# Reshaping a Nanobody for a Putative Bacterial Endonuclease

We start with a nanobody of 125 residues that has no dependable modeled position on its target, a bacterial protein containing a putative restriction endonuclease domain. Every structure here is computed, so each effect on binding is a forecast rather than a measurement.

The target sequence, possibly one domain of the protein: MADAIEIDNTEEKRKFTYADYLKWEGPERYQLIKGEAYMMASPSVEHQAILRELTIHFGSWLRGKPCQVFSAPLDVRLFPKKDNSDDTVVQPDLLVVCDKSKLAKNSINGAPELVVEILSPSNTHKELFLKFQYYLEAGVKEYWIINPESKHVLVHLFEDGHITSALYKENAAISVSVLPGLVINLGEIW

The starting nanobody: QVQLVESGGGSVQAGGSLRLSCAASGQTSSIYLMGWFRQAPGKEREGVAALLTSVDYTYYADSVKGRFTVSLDNAKNTVYLQMNSLKPEDTALYYCAASTNFFFVPGAPSSYNYWGQGTQVTVSA

In silico complex, binder last:
């Protein structure tokens, strides 16, 4: 995922906005979480293979349907502001948007209905907890955390002020709550 | 390292109340999830209630919803379980648990990497 980047000395620690983010150049990808920049690690072959299979399963099922699936890289502005002064920009590995008003030219403006994060060795528990907090706050309805090492998937459902969580093992079938009728057989993504 | 010490267990008649406490010490700033579990003789350990330490969200098992309340005193690093309207089936050894690992299911024991020694709750008919 990403490590924290501090451009700080004692008095010059900066909080970045989406406006600042848009000016950055180079091959590195970053996330902003409440103004702090996190450089994203390059994904492994295993990470990309899981993402590929998920994209196939979601994309095939969604053909001809109103919701759309996207995969990184793609900016998601969780709390967008018209003047680009918002400070939280993430790039989930895979996301589903059903509300087309969130689709902008170069970003998703607002919470996707579903977000999938595929863990990498560089993820920290602090980073994952912050993302959980902000996905919940922004209005994400379904949040998957995929652990390639254990071949487990943790699903959090954020419904009507409740959090329901379930752990799915290597060969389990997951019914996608925000996409009724779609079942992902995990044995097909590893 | 994190240490957890429970207190407040005891015996009570059905319909009564008890309040359990769990004081956390050590590197408590890394704790993201605290919870209560229970285990009756011959049964598996089951999740009772849990909370996230920095987000106002709680989990309750269906069997205790409306009767039990979990809360946290951050200043004292202490989680509480207020148990009201107790029933004989609530009789169990109650464990406090904490997690520094974000990959969690609040009701699942595997989500927790620190455990207390347990405090007995006995509810007589």
């Amino acid at each position: 995922m990403a490590d924290a980047i501090e451009i700080d000395n004692t008095e010059e620690k900066r909080k970045f906005t989406y406006a600042d983010y848009l000016k950055w150049e180079g091959p590195e990808r970053y996330q902003l979480i409440k103004g702090e920049a996190y450089m994203m690690a390059s994904p492994s072959v295993e990470h990309q293979a899981i993402l590929r299979e998920l994209t196939i399963h979601f994309g095939s099922w969604l053909r001809g349907k109103p919701c759309q699936v996207f995969s990184a890289p793609l900016d998601v502005r969780l709390f967008p502001k018209k003047d680009n002064s918002d400070d939280t920009v993430v790039q989930p590995d895979l996301l589903v948007v059903c509300d087309k008003s969130k689709l902008a030219k170069n970003s998703i403006n607002g919470a996707p209905e579903l977000v999938v994060e595929i863990l990498s060795p560089s993820n920290t528990h602090k980073e994952l907890f912050l993302k959980f907090q902000y996905y919940l706050e922004a209005g994400v309805k379904e949040y998957w955390i995929i652990n390639p090492e254990s071949k487990h998937v943790l699903v959090h459902l954020f419904e009507d002020g409740h959090i329901t969580s379930a752990l799915y093992k290597e060969n389990a079938a997951i019914s996608v709550s925000v996409l009724p009728g779609l079942v992902i057989n995990l044995g097909e993504i590893w | 390292q994190v240490q957890l010490v429970e207190s407040g267990g005891g015996s009570v008649q059905a319909g009564g109340s008890l309040r359990l406490s769990c004081a956390a010490s050590g590197q408590t700033s890394s704790i993201y999830l605290m919870g209560w579990f229970r285990q009756a003789p011959g049964k598996e350990r089951e999740g009772v209630a849990a909370l996230l330490t920095s987000v106002d969200y709680t989990y309750y098992a269906d069997s205790v919803k409306g009767r039990f309340t979990v809360s946290l005193d951050n200043a004292k690093n202490t989680v509480y379980l207020q148990m009201n309207s107790l029933k004989p089936e609530d009789t169990a050894l109650y464990y406090c648990a904490a997690s520094t690992n974000f990959f969690f299911v609040p009701g699942a024991p595997s989500s927790y990497n620190y455990w207390g020694q347990g405090t007995q709750v006995t509810v007589s008919a």

Numbering runs sequentially along each chain, with no antibody scheme. Each candidate is built from and compared with the parent sequence, meaning the best design so far.

## 1. Y57M and F103T

We begin by replacing two binder aromatics, Y57 in CDR2 and F103 in CDR3, with methionine and threonine. Neither ring has reliable partners yet.

Predicted affinity is lower. The placement remains uncertain, so contacts cannot tell us why, and we keep the starting sequence.

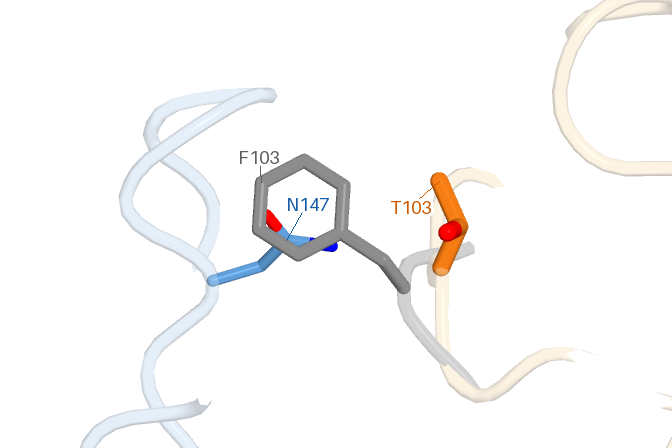
F103T near target N147, with the old binder laid onto the new pose, the old side chain gray, the new one orange and the target's residues blue. Each close-up shows one of several predicted models, with close polar atoms joined by dashes; the text follows the consensus of the predictions, so the two can differ.

## 2. L52I, V55T and F102Y

Next come conservative swaps, L52I and V55T in CDR2 and F102Y in CDR3, again at residues without established contacts.

Expected binding is about the same. The nanobody still has no settled position, and the parent sequence stands.

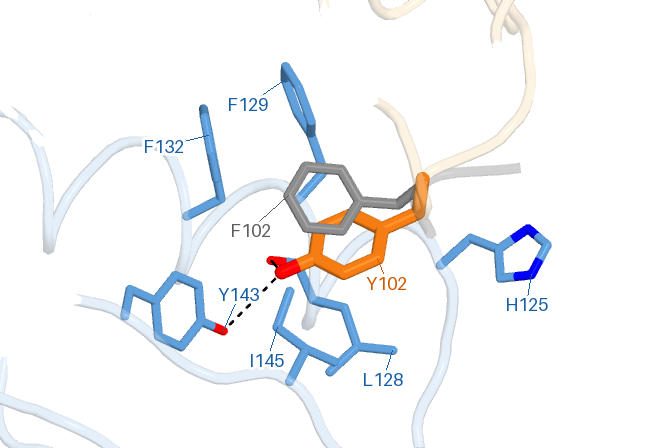
F102Y among target H125, L128, F129, F132, Y143 and I145.

## 3. Y32H, L52Y and F102R

Now all three loops change, with Y32H in CDR1 joining L52Y and the positively charged F102R. We cannot say what the old residues touch.

This candidate is expected to be a weaker binder. Its position is also unreliable, and no single swap can take the blame.

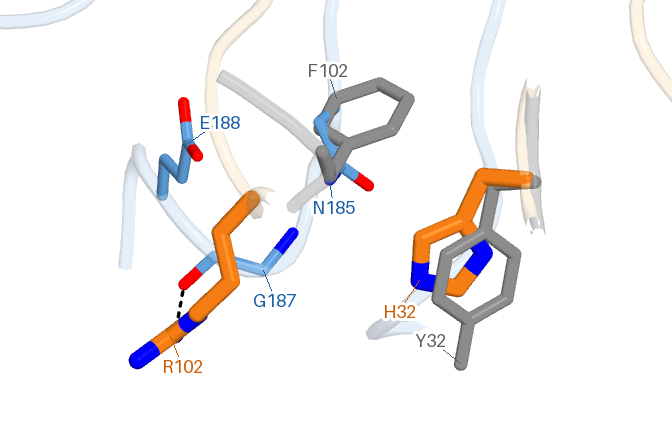
F102R and Y32H with target N185, G187 and E188, the old binder laid onto the new pose.

## 4. V105Y

V105Y puts a large aromatic in place of a small CDR3 side chain with no assigned partners.

The swap is predicted to weaken binding. No trustworthy interface emerges to explain it, so valine stays.

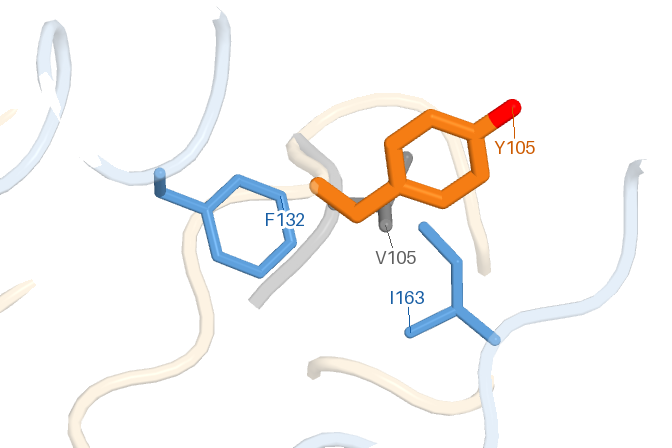
V105Y beside target F132 and I163, the old binder laid onto the new pose.

## 5. L52Y

Here we take L52Y alone, replacing a leucine whose contacts are undefined.

Predicted affinity is higher, and the swap enters the parent sequence. The nanobody now sits in a definite place, with its Y52 against target F132, on a helix, and I163, on a strand. In this setting, the larger ring plausibly helps bridge those hydrophobic side chains.

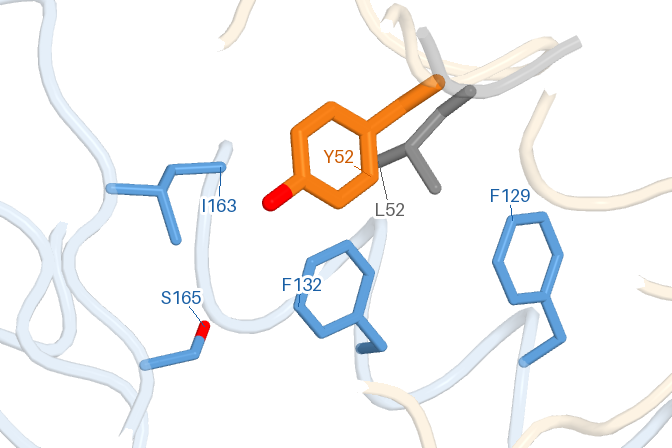
L52Y with target F129, F132, I163 and S165.

## 6. F103W

Binder F103 lies among target L119, I145, N147, H152, L154 and L167. F103W enlarges its ring system.

The result is expected to be a stronger binder, and we carry it forward. W103 keeps target L119, N147, L154 and L167 but leaves I145 and H152. The contacts alone don't explain the gain, though the broad indole may cover this largely hydrophobic patch more snugly.

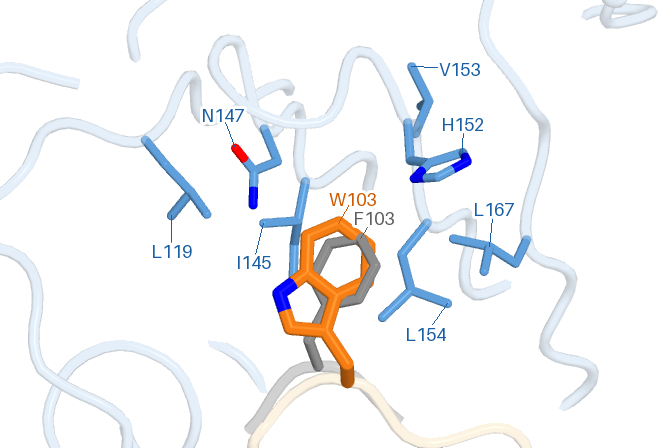
F103W amid target L119, I145, N147, H152, L154 and L167.

## 7. Y32L and V55T

Binder Y32 rests on target H125 and F129, while binder V55 meets target Q133 and L136. Y32L removes a ring, and V55T trades a methyl for a hydroxyl.

Predicted affinity is far lower, and the placement becomes uncertain again. Reduced packing along the target helix may matter in this parent sequence, but we cannot separate the two swaps. Neither is kept.

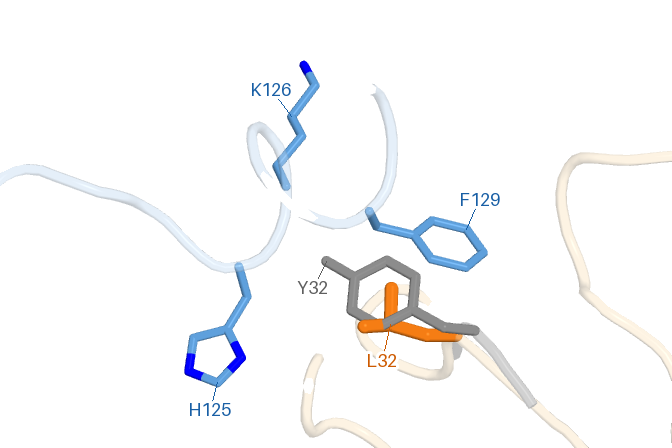
Y32L next to target H125, K126 and F129.

## 8. Y57F, F102W and F104L

Binder Y57 touches target G161 and I163. Binder F102 contacts target L119, H125, L128 and I145, with a backbone hydrogen bond to H125, and binder F104 meets target F129, F132 and H156. We apply Y57F, F102W and F104L.

Together they are predicted to weaken binding greatly, and the defined interface disappears. All the replacements are hydrophobic, which suggests that shape, or perhaps the lost hydroxyl, matters too.

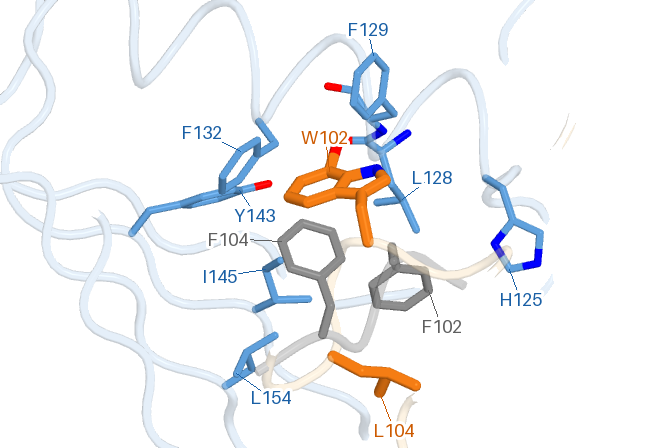
F102W and F104L with target H125, L128, F129, F132, I145 and L154.

## 9. Y52I

Y52I exchanges the binder ring lying on target F132 and I163 for a smaller, branched side chain.

This is expected to be a weaker binder, so tyrosine stays. I52 retains both partners and adds target F129, leaving the loss unexplained by contacts. Perhaps the ring fits better alongside the present loops.

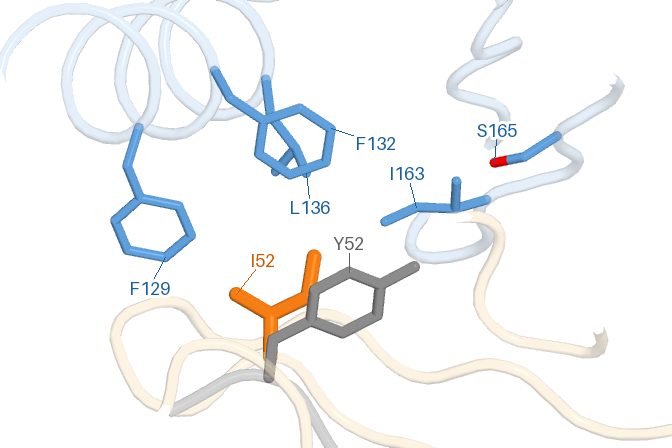
Y52I near target F129, F132, L136, I163 and S165.

## 10. F102Q

Binder F102 nestles against target L119, H125, L128 and I145. F102Q turns that ring into a flexible, polar amide.

Predicted affinity falls sharply, and the nanobody can no longer be placed reliably. This isolated swap suggests that glutamine covers the mostly nonpolar patch poorly. Burying an amide is generally costly without hydrogen-bond partners.

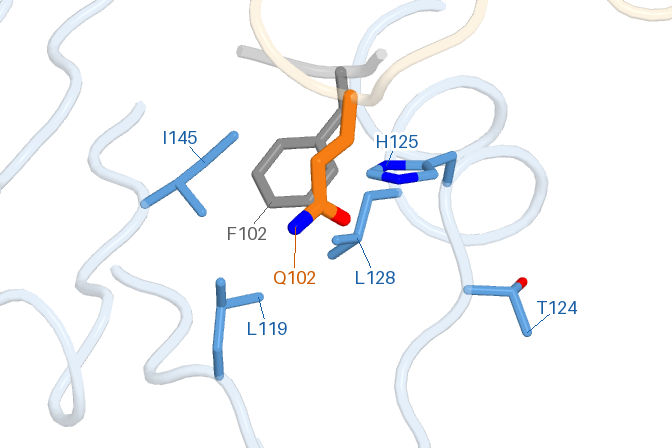
F102Q with target L119, T124, H125, L128 and I145, the variant laid onto the earlier design's pose.

## 11. S54D

In CDR2, S54 touches target F129 and hydrogen-bonds to target Q133. S54D introduces a negative charge.

The swap is predicted to weaken binding, and the position turns doubtful. Aspartate cannot donate a hydrogen bond as serine's hydroxyl can, and its charge may sit poorly beside a phenyl ring. Serine remains.

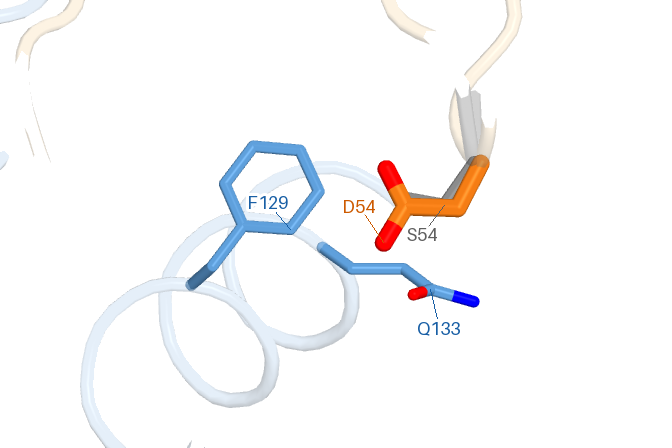
S54D beside target F129 and Q133, the variant laid onto the earlier design's pose.

## 12. V55F and F102M

V55F adds a ring where the binder meets target Q133 and L136. F102M removes the ring facing target L119, H125, L128 and I145.

Predicted affinity is lower. F55 adds target F129 and F132, while M102 shifts onto target L128, F129 and F132, losing the backbone bond to H125. Binder S54 also loses its bond to target Q133, and binder F104 leaves target F129. The new packing may displace more useful interactions, and the parent sequence is unchanged.

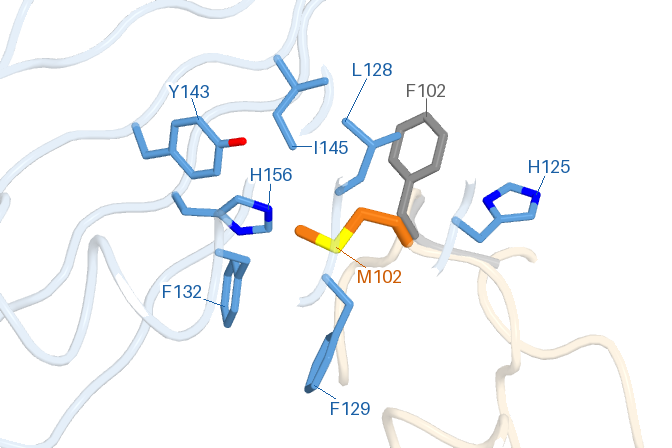
F102M among target H125, L128, F129, F132, I145 and H156.

## 13. Y32L, Y52I and F102Y

This candidate combines Y32L, Y52I and F102Y. On the target, the outgoing residues touch H125 and F129 from binder position 32, F132 and I163 from 52, and L119, H125, L128 and I145 from 102.

It is expected to be a far stronger binder and becomes the parent sequence. L32 lies along target F129, F132 and Q133, I52 meets target F132 and L136, and Y102 holds target H125, L128 and I145.

CDR2 also rearranges. Its T58 gains a backbone-to-backbone hydrogen bond with target G161, Y57 trades target I163 for F158, V55 trades target Q133 for E137, and S54 leaves target F129.

Recall that Y52I alone lowers predicted affinity, as does the pair containing Y32L. The swaps therefore seem to cooperate, perhaps because smaller side chains at 32 and 52 let CDR2 settle against the target backbone.

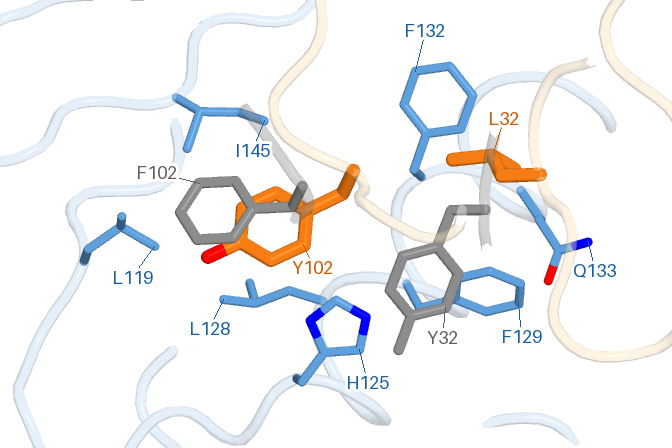
F102Y and Y32L with target L119, H125, L128, F129, F132, Q133 and I145.

## 14. V55S, Y59S and F104M

Binder V55 now contacts target L136 and E137, binder Y59 grazes target I163, and binder F104 sits against target F132, H156 and I163. We make V55S, Y59S and F104M.

Predicted affinity is much lower, with no dependable placement. Removing two rings and a branched side chain probably sacrifices too much packing, although their shares are unknown. We keep none of these swaps.

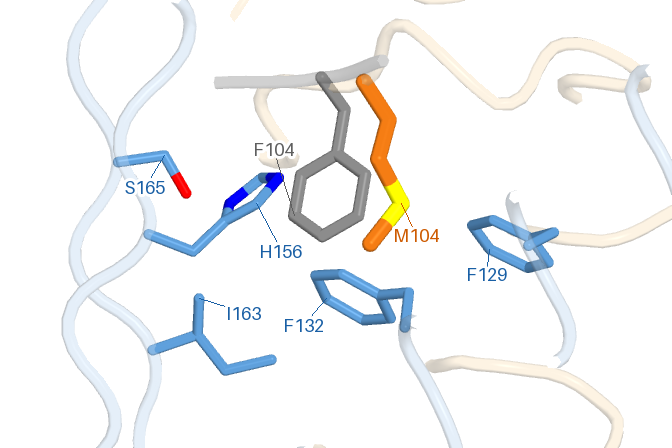
F104M near target F129, F132, H156, I163 and S165.

## 15. Y59V

Y59V shortens the CDR2 tyrosine that only brushes target I163.

This single swap is predicted to weaken binding severely, so Y59 stays. V59 makes no lasting target contact. Binder L32 loses target F132 and Q133, I52 trades target L136 for I163, and binder S54 and V55 return to target F129 and Q133, respectively. Much of this reverses the shift in candidate 13, suggesting that the tyrosine supports the nanobody's orientation.

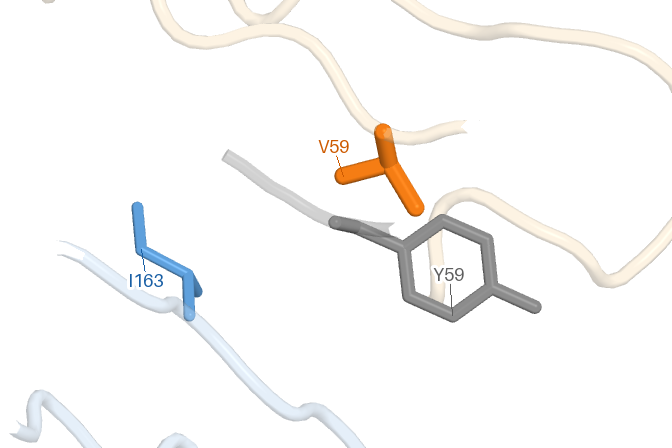
Y59V beside target I163.

## 16. V55T and S99T

V55T adds polarity where the binder touches target L136 and E137. S99T adds a methyl to a CDR3 residue with no persistent target partner.

Predicted affinity is higher, and both swaps are kept. T55 retains only target L136, and T99 has no stable contact either. Elsewhere, binder I52 gains target I163 and binder Y102 forms a backbone hydrogen bond to target H156, while binder S54 loses its bond to target Q133 and binder P106 leaves target I163. A subtle loop adjustment may explain the gain, but neither swap earns the credit alone.

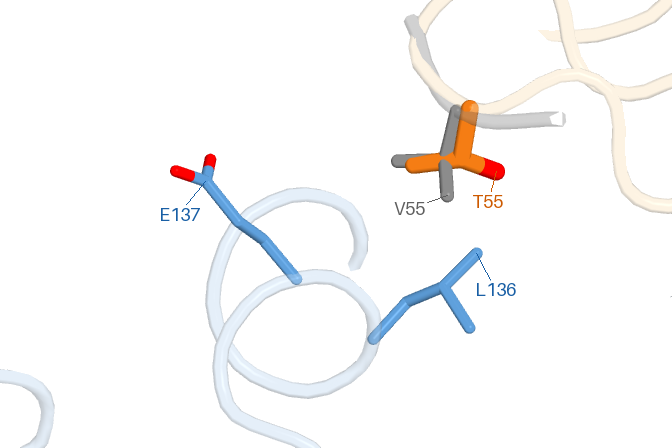
V55T with target L136 and E137.

## What this target wants

Candidate 16 is the best design overall, with far higher predicted affinity than the start. Relative to that sequence, it carries Y32L, L52I, V55T, S99T, F102Y and F103W.

Its sequence: QVQLVESGGGSVQAGGSLRLSCAASGQTSSILLMGWFRQAPGKEREGVAALITSTDYTYYADSVKGRFTVSLDNAKNTVYLQMNSLKPEDTALYYCAATTNYWFVPGAPSSYNYWGQGTQVTVSA

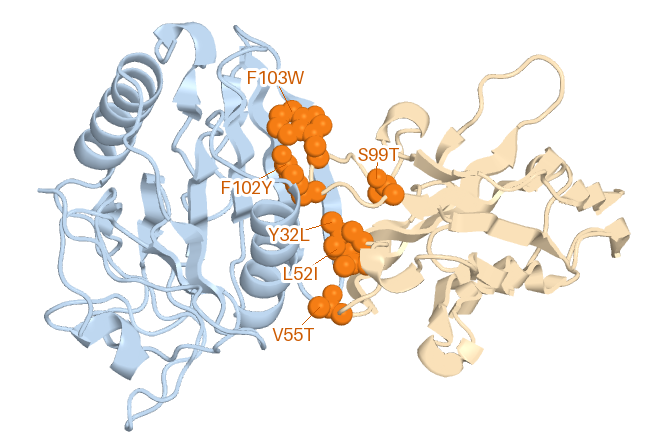
The whole final complex, with the target pale blue, the binder pale orange and side chains that differ from the start as orange spheres.

The predictions favor an aromatic CDR3 spread over a largely hydrophobic surface of helix and strands. Binder Y102 covers target H125, L128 and I145. Binder W103 reaches target I145, N147, H152, L154 and L167, and binder F104 meets target F132, H156 and I163. Backbone hydrogen bonds link binder T100 to target H125 and binder Y102 to target H156, while binder V105 and P106 rest on target S165.

Around target F132, the models prefer branched aliphatic residues at binder positions 32 and 52 when they arrive together with Y102. In CDR2, they favor Y57 against target L136, F158, G161 and H162, with T58 pairing its backbone to target G161 and I163 and hydrogen-bonding to H162. A compact threonine suits binder position 55 in the company of T99, and position 59 favors tyrosine despite little direct contact.

The predictions argue against glutamine at binder position 102, aspartate at 54, valine at 59, and combinations that strip the ring from 104. They also caution against judging a swap in only one setting, since Y32L, Y52I and V55T each appear in both losing and winning candidates.